Q: What is the target?

A: It is the FMN-binding split barrel domain of a general stress protein.

Q: Here it is with the starting design, a 63-residue minibinder built around two helices.

Target: MTDHNHQFWSRLDDINSGMLGVTQDSRLVPMSHYTDRKVGVLWFITAKDTDLARSVASGPQDAMHVVSDGGQGLYARIHGTLSLSDNRAKLDELWNAVASSWFEDGKQDPDVQLLRLDLTEAEVWATGGSMAFLYQIAKSKITGDKPDMGDHYSLTF

Starting binder: QRRVSSALRRRFRRQFLRALRRFLRKLRRINNSPGSRRRRRRMRKALFRAFFKLWVFFEQLLN

Which site are we discussing?

A: It spans target strands carrying Met31, Ile45, Thr46 and Val112, a helix carrying Trp95 and Trp102, and loops holding Asp49, Phe103, Asp109 and Asp111. The starting binder has no reliable pose there. All structures and effects on binding here are a model's estimates, not measurements.

Q: Each step makes swaps in the parent sequence, the best binder so far. Suppose I introduce Leu8Arg/Val56Thr. What happens to binding?

A: Predicted binding stays put, and the parent remains. Neither version has a reliable pose, so there are no contacts to interpret.

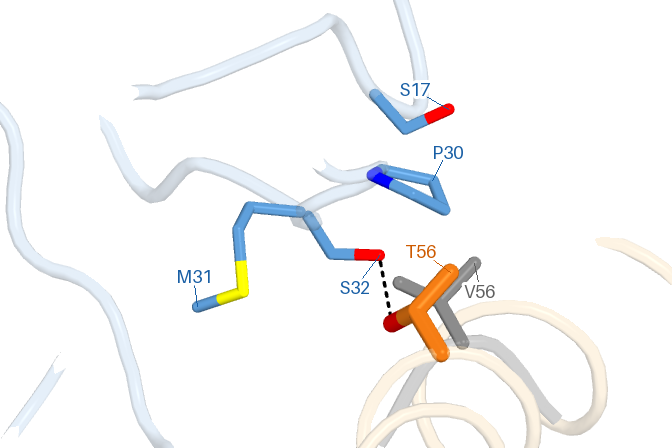
Val56Thr near target Ser17, Pro30, Met31 and Ser32, with the old side chain gray, the new one orange and target residues blue. The close-ups each come from a single predicted structure, whose polar contacts are dashed; the text follows the consensus of the predictions, so the two can differ.

Q: How does Arg18Gln/Phe52Ala/Gln60His stack up against the parent?

A: Ahead of it in predicted binding, so this becomes the parent sequence. A pose emerges in which His60, on the binder's second helix, rests against target Met31 and Thr46 and hydrogen-bonds to the latter. Gln18 grazes target Trp102, Phe103 and Glu104, while Ala52 brushes target Asn16. His60 makes the most substantial contacts, but removing bulk or charge at the other positions could also matter.

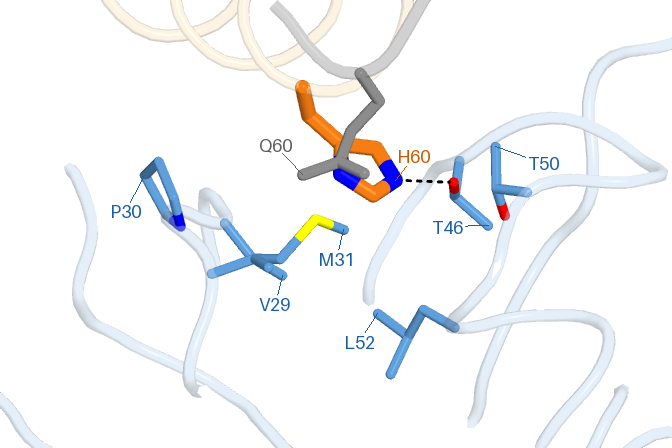
Gln60His near target Met31, Thr46 and Leu52.

Q: Where does Gln18Ile/His60Glu land?

A: Below the parent, by prediction. Glu60 lies against target Val29, giving up the histidine's contacts with target Met31 and Thr46, and Ile18 only skims target Trp102. A flexible carboxylate probably cannot replace a ring that both packs and hydrogen-bonds.

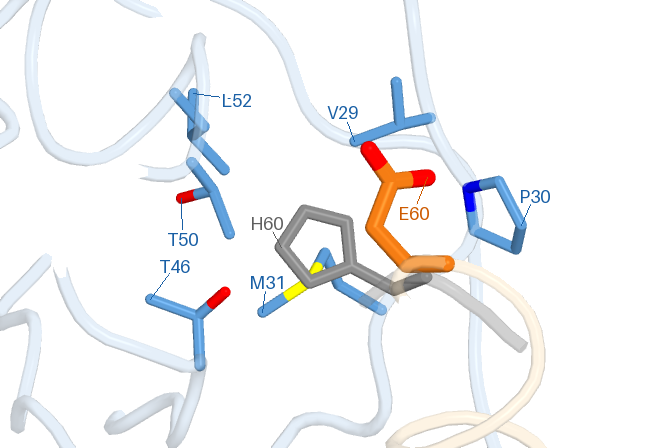
His60Glu near target Val29, Met31 and Thr46.

Q: What happens to binding with Leu8Arg/Phe12Tyr?

A: It is predicted to decrease. On the binder's first helix, Arg8 adds salt bridges to target Asp49 and Asp111, where leucine only touched Asp111. But Tyr12 hydrogen-bonds to target Asp109 and loses the phenylalanine's packing on target Ala47 and Val112. Its hydroxyl may draw the ring away from that nonpolar patch. The salt bridge from binder Arg22 to target Glu104 also goes.

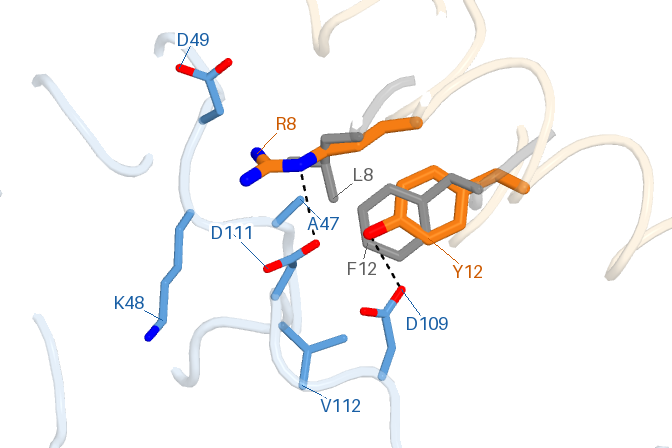
Phe12Tyr and Leu8Arg near target Ala47, Asp49, Asp109, Asp111 and Val112.

Q: How does Phe12Asp/Arg22Tyr compare?

A: Far behind in the prediction, with no dependable pose left. Phe12 had covered target Ala47 and Val112, and Arg22 had lain on target Trp102 while pairing with Glu104. Aspartate plausibly suits neither the nonpolar patch nor its acidic surroundings, and tyrosine cannot form a salt bridge.

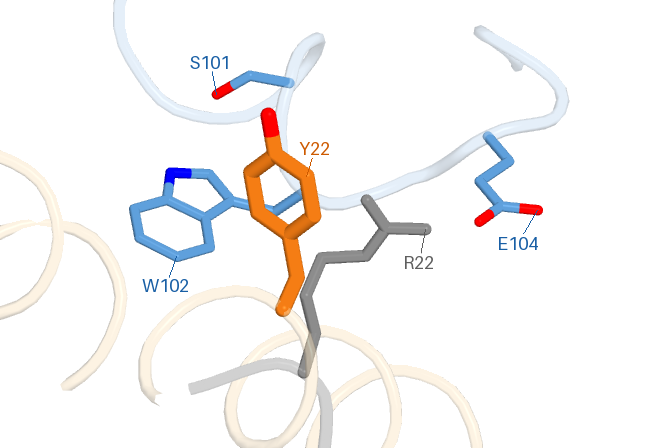
Arg22Tyr near target Ser101, Trp102 and Glu104.

Q: Where does Gln1Gly/Val56Thr/Glu59Ile land?

A: On par in predicted binding, so the parent stays. Gly1 loses most of the glutamine's contact with target Asp51, and Ile59 just brushes target Pro30. Thr56, shaped much like valine, keeps target Pro30 and Met31 and adds a hydrogen bond to Asn16. Small gains and losses may cancel.

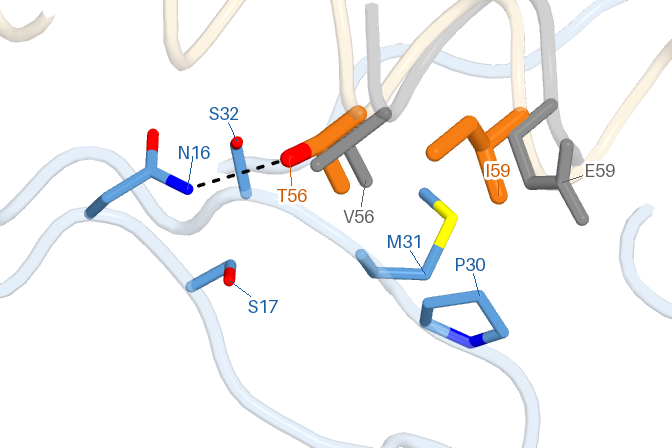
Val56Thr and Glu59Ile near target Asn16, Pro30 and Met31.

Q: Suppose I introduce Leu8Arg/Phe48Lys. What does binding do?

A: It is expected to increase, and both swaps carry forward. Arg8 again bridges to target Asp49 and Asp111, this time with binder Phe12 retained, which suggests that tyrosine was the earlier liability. Binder position 48 has no lasting target contact as either residue, though lysine may suit an exposed spot better.

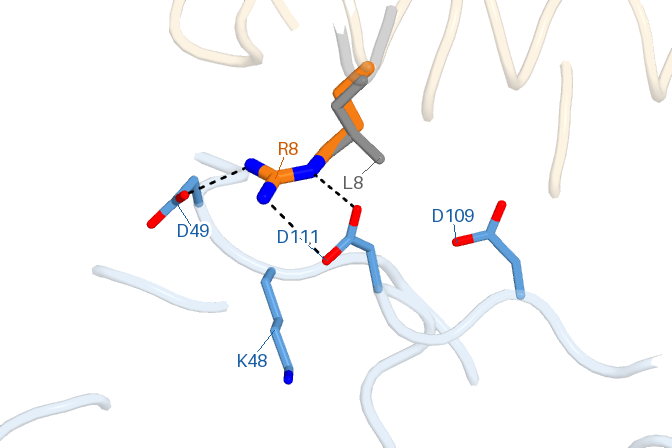
Leu8Arg near target Asp49, Asp109 and Asp111.

Q: How does Phe23Ser/Ala50Lys/Leu61Ser stack up?

A: Far behind the new parent, as modelled. Ser23 hardly reaches target Trp102, which the phenylalanine packed against. Ser61 still meets target Ala47, but with a smaller, polar side chain. Lys50 gains a hydrogen bond to the backbone of target Ala97, apparently too little to offset the lost hydrophobic bulk.

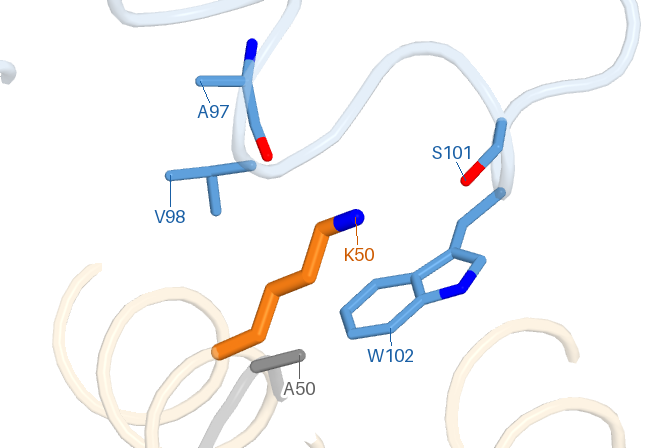
Ala50Lys near target Ala97, Val98 and Trp102.

Q: Where does Arg22Lys/Phe23Tyr land?

A: On par by prediction, leaving the parent unchanged. Both positions still lie against target Trp102, and Lys22 hydrogen-bonds to the backbone of target Ser101. Keeping a long cation and an aromatic ring seems sufficient here.

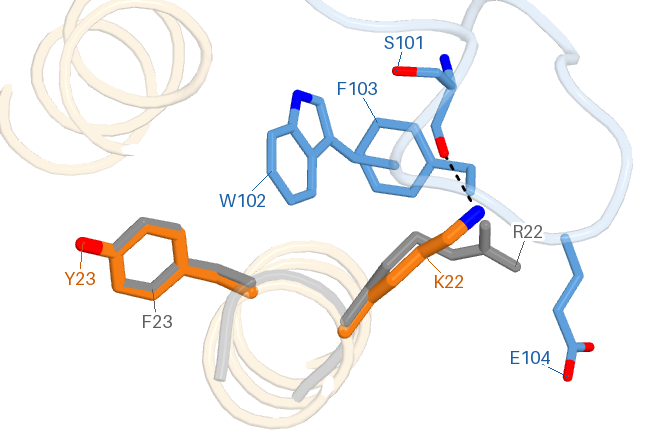
Arg22Lys and Phe23Tyr near target Ser101, Trp102 and Phe103.

Q: What happens with Phe23Ala/Phe57Leu?

A: Predicted binding falls sharply, and the pose becomes uncertain. Phe23 had leaned on target Trp102, while Phe57 sat among target Ile45, Thr46, Trp95 and Val112. Smaller side chains probably underfill these spots, though their shares of the loss cannot be separated.

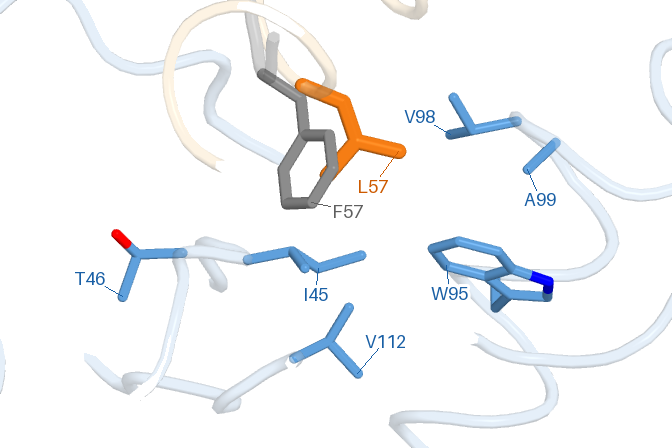
Phe57Leu near target Ile45, Thr46, Trp95 and Val112.

Q: How does Val4Thr/Phe51Met compare?

A: Behind the parent in computed binding. Thr4, in the binder's opening loop, loses the valine's contact with target Thr50. Met51 still meets target Trp102, but without an aromatic face. Binder Gln18 and Ala19 also leave target Phe103, so the first helix may sit less snugly.

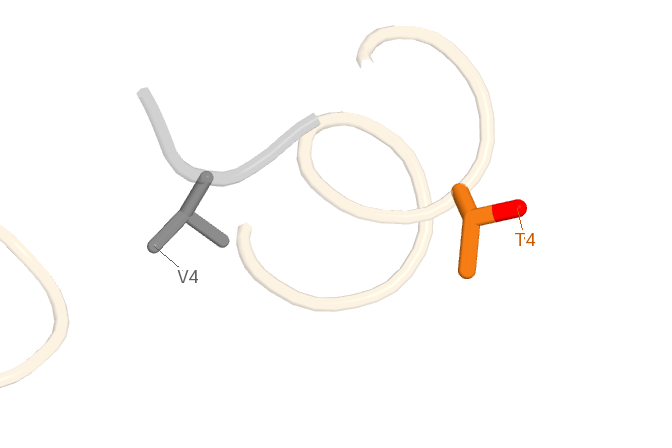
Val4Thr, with the old binder laid onto the new pose and no target residue close enough to draw.

Q: Where does Val4Phe/Glu59Ile land?

A: Above the parent in predicted binding, so it takes over. Phe4 offers target Thr50 a broader nonpolar surface than valine did, and binder Arg8 gains a hydrogen bond to the backbone of target Lys48. Position 59 has no persistent target contact before or after. Losing its negative charge might help near an acidic site, but neither swap is isolated.

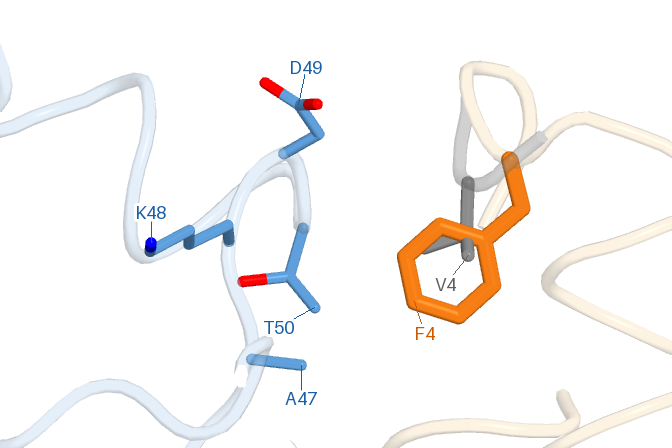
Val4Phe near target Ala47, Lys48, Asp49 and Thr50.

Q: What does Arg3Glu/Gln15Glu/Ala19Lys do to binding?

A: It is predicted to drop steeply. Gln15 had packed on target Phe103 and hydrogen-bonded to Asp109. Glu15 does neither, probably repelled by that aspartate. Glu3 removes a like-charge encounter with target Arg54 but finds no partner. Lys19 reaches target Trp102 as well as Phe103, though it may crowd a space that suited alanine.

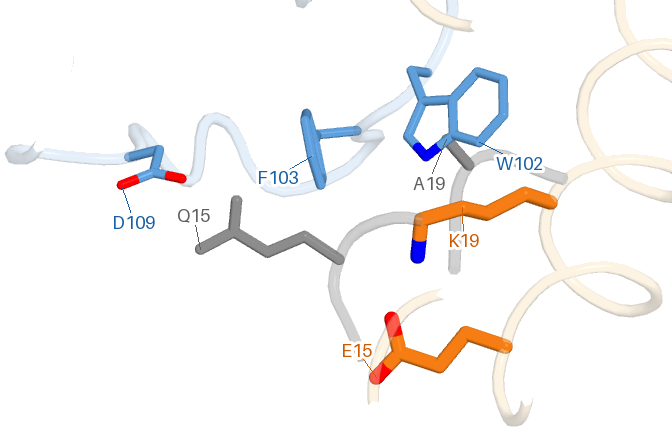
Ala19Lys and Gln15Glu near target Trp102, Phe103 and Asp109.

Q: How does Gln15Arg/His60Phe/Leu61Tyr stack up?

A: Far behind, the model predicts. Arg15 trades target Asp109 for a salt bridge to Asp105. Phe60 cannot make the histidine's hydrogen bond to target Thr46 and moves to Pro30, while Tyr61 leaves target Thr46 and Ala47 for Thr50. The larger rings seem to unseat the end of the binder's second helix.

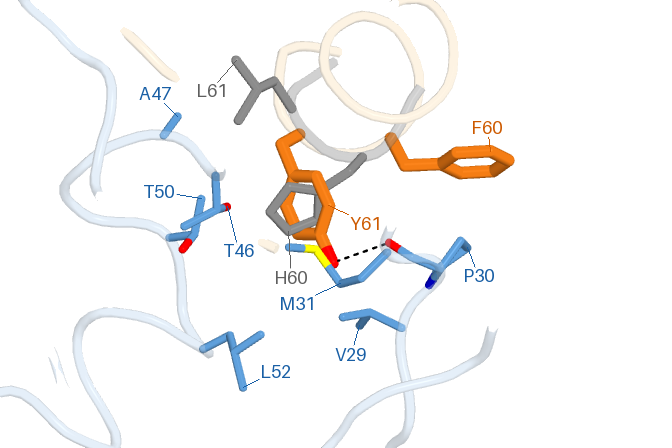
His60Phe and Leu61Tyr near target Pro30, Met31, Thr46, Ala47 and Thr50.

Q: Where does Ala19Pro/Phe51Asn land?

A: Far below the parent in predicted binding. Pro19 contacts target Trp102 instead of Phe103, and proline tends to distort a helix. Asn51 replaces aromatic packing on target Trp102 with a hydrogen bond, probably a poor trade against so large a ring.

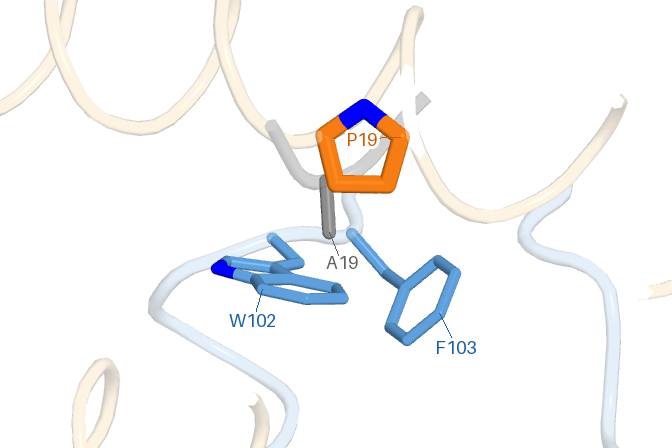
Ala19Pro near target Trp102 and Phe103.

Q: Suppose I introduce Gln1His/Arg11Met/Leu47Met. What happens?

A: Expected binding decreases greatly. Uncharged Met11 loses the arginine's salt bridges to target Asp109 and Asp111, and binder Arg8 lets go of Asp111 too. His1 gives up target Thr50 and Asp51 and only grazes Arg27, while Met47 keeps the leucine's contact with target Trp102. The broken charge network is the likeliest cause.

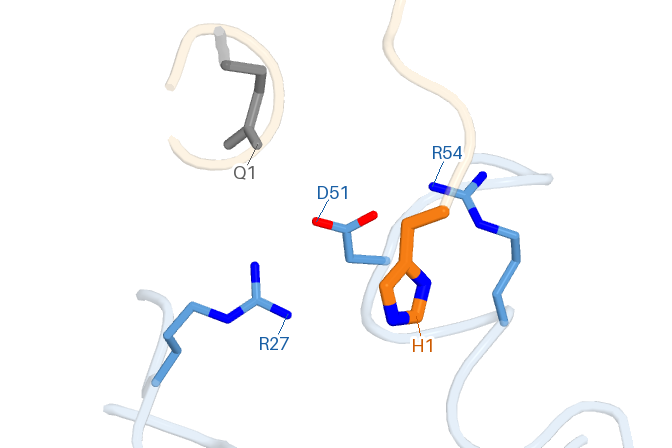
Gln1His near target Arg27, Asp51 and Arg54, with the old binder laid onto the new pose.

Q: How does Gln1Gly/Phe51Tyr/Phe57Ile compare?

A: Far behind in modelled binding. Ile57 keeps target Ile45 and picks up Tyr34, but loses Thr46, Trp95 and Val112. Gly1 loses its hold on the target, Tyr51 stays on target Trp102, and binder Arg8 loses its salt bridges. Gly1 appeared earlier in a variant that held level, so suspicion falls more on position 57.

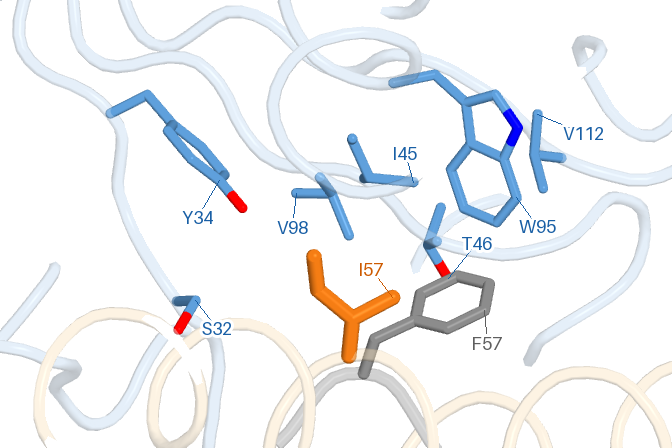
Phe57Ile near target Tyr34, Ile45, Thr46, Trp95 and Val112.

Q: Where does Val56Asn/Phe57Tyr land?

A: Far below the parent, by prediction. Asn56 exchanges the valine's packing on target Ser17, Pro30 and Met31 for a hydrogen bond to Ser32. Tyr57 keeps the same target neighbors as phenylalanine, so its contacts explain little, though burying a hydroxyl could be costly.

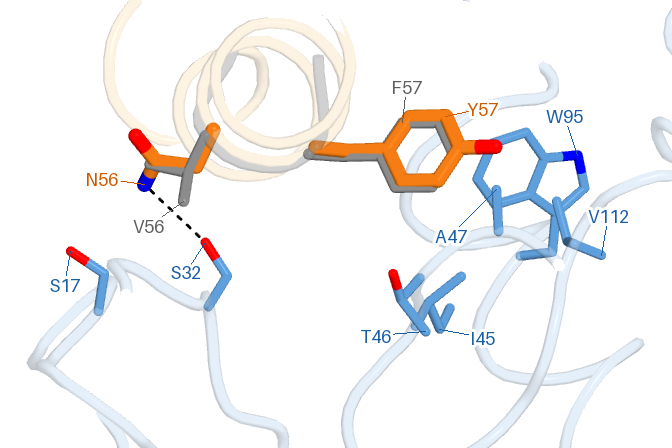
Phe57Tyr and Val56Asn near target Ser17, Ser32, Ile45, Trp95 and Val112.

Q: Which design is best overall?

A: The one carrying Val4Phe/Leu8Arg/Arg18Gln/Phe48Lys/Phe52Ala/Glu59Ile/Gln60His. Its predicted binding is far better than the start's, and its interface is modelled with confidence.

Final binder: QRRFSSARRRRFRRQFLQALRRFLRKLRRINNSPGSRRRRRRMRKALKRAFAKLWVFFIHLLN

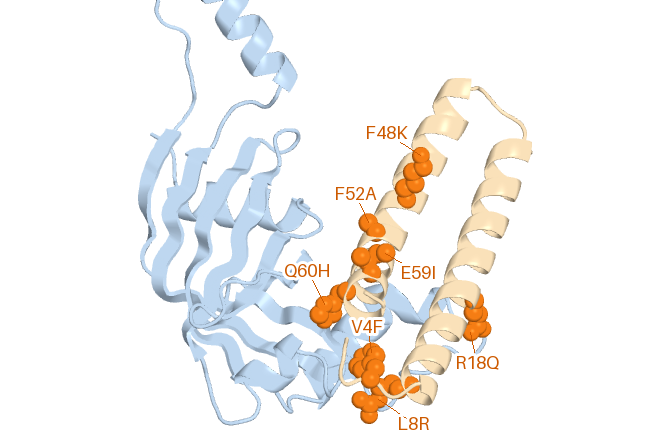
The whole final complex, with the target pale blue, the binder pale orange and side chains that differ from the start as orange spheres.

Q: What does this target want from a binder?

A: On the binder's second helix, the predictions favor phenylalanine at 57, among target Ile45, Thr46, Trp95 and Val112. Beside it they favor a compact, branched residue at 56, histidine at 60 to hydrogen-bond with target Thr46, and leucine at 61. Around target Trp102 and Phe103, they favor aromatic rings at binder positions 23 and 51, a long cation at 22 and alanine at 19.

For the target's acidic cluster of Asp49, Asp109 and Asp111, they favor binder arginines at 8 and 11 and glutamine at 15. Binder phenylalanines at 12 and 4 cover target Ala47 and Thr50, respectively.

They disfavor acids facing that cluster, proline within the first helix, shrinking the aromatic anchors, and trading nonpolar packing for a stray hydrogen bond. Because the swaps come in groups, each single-position preference remains an inference.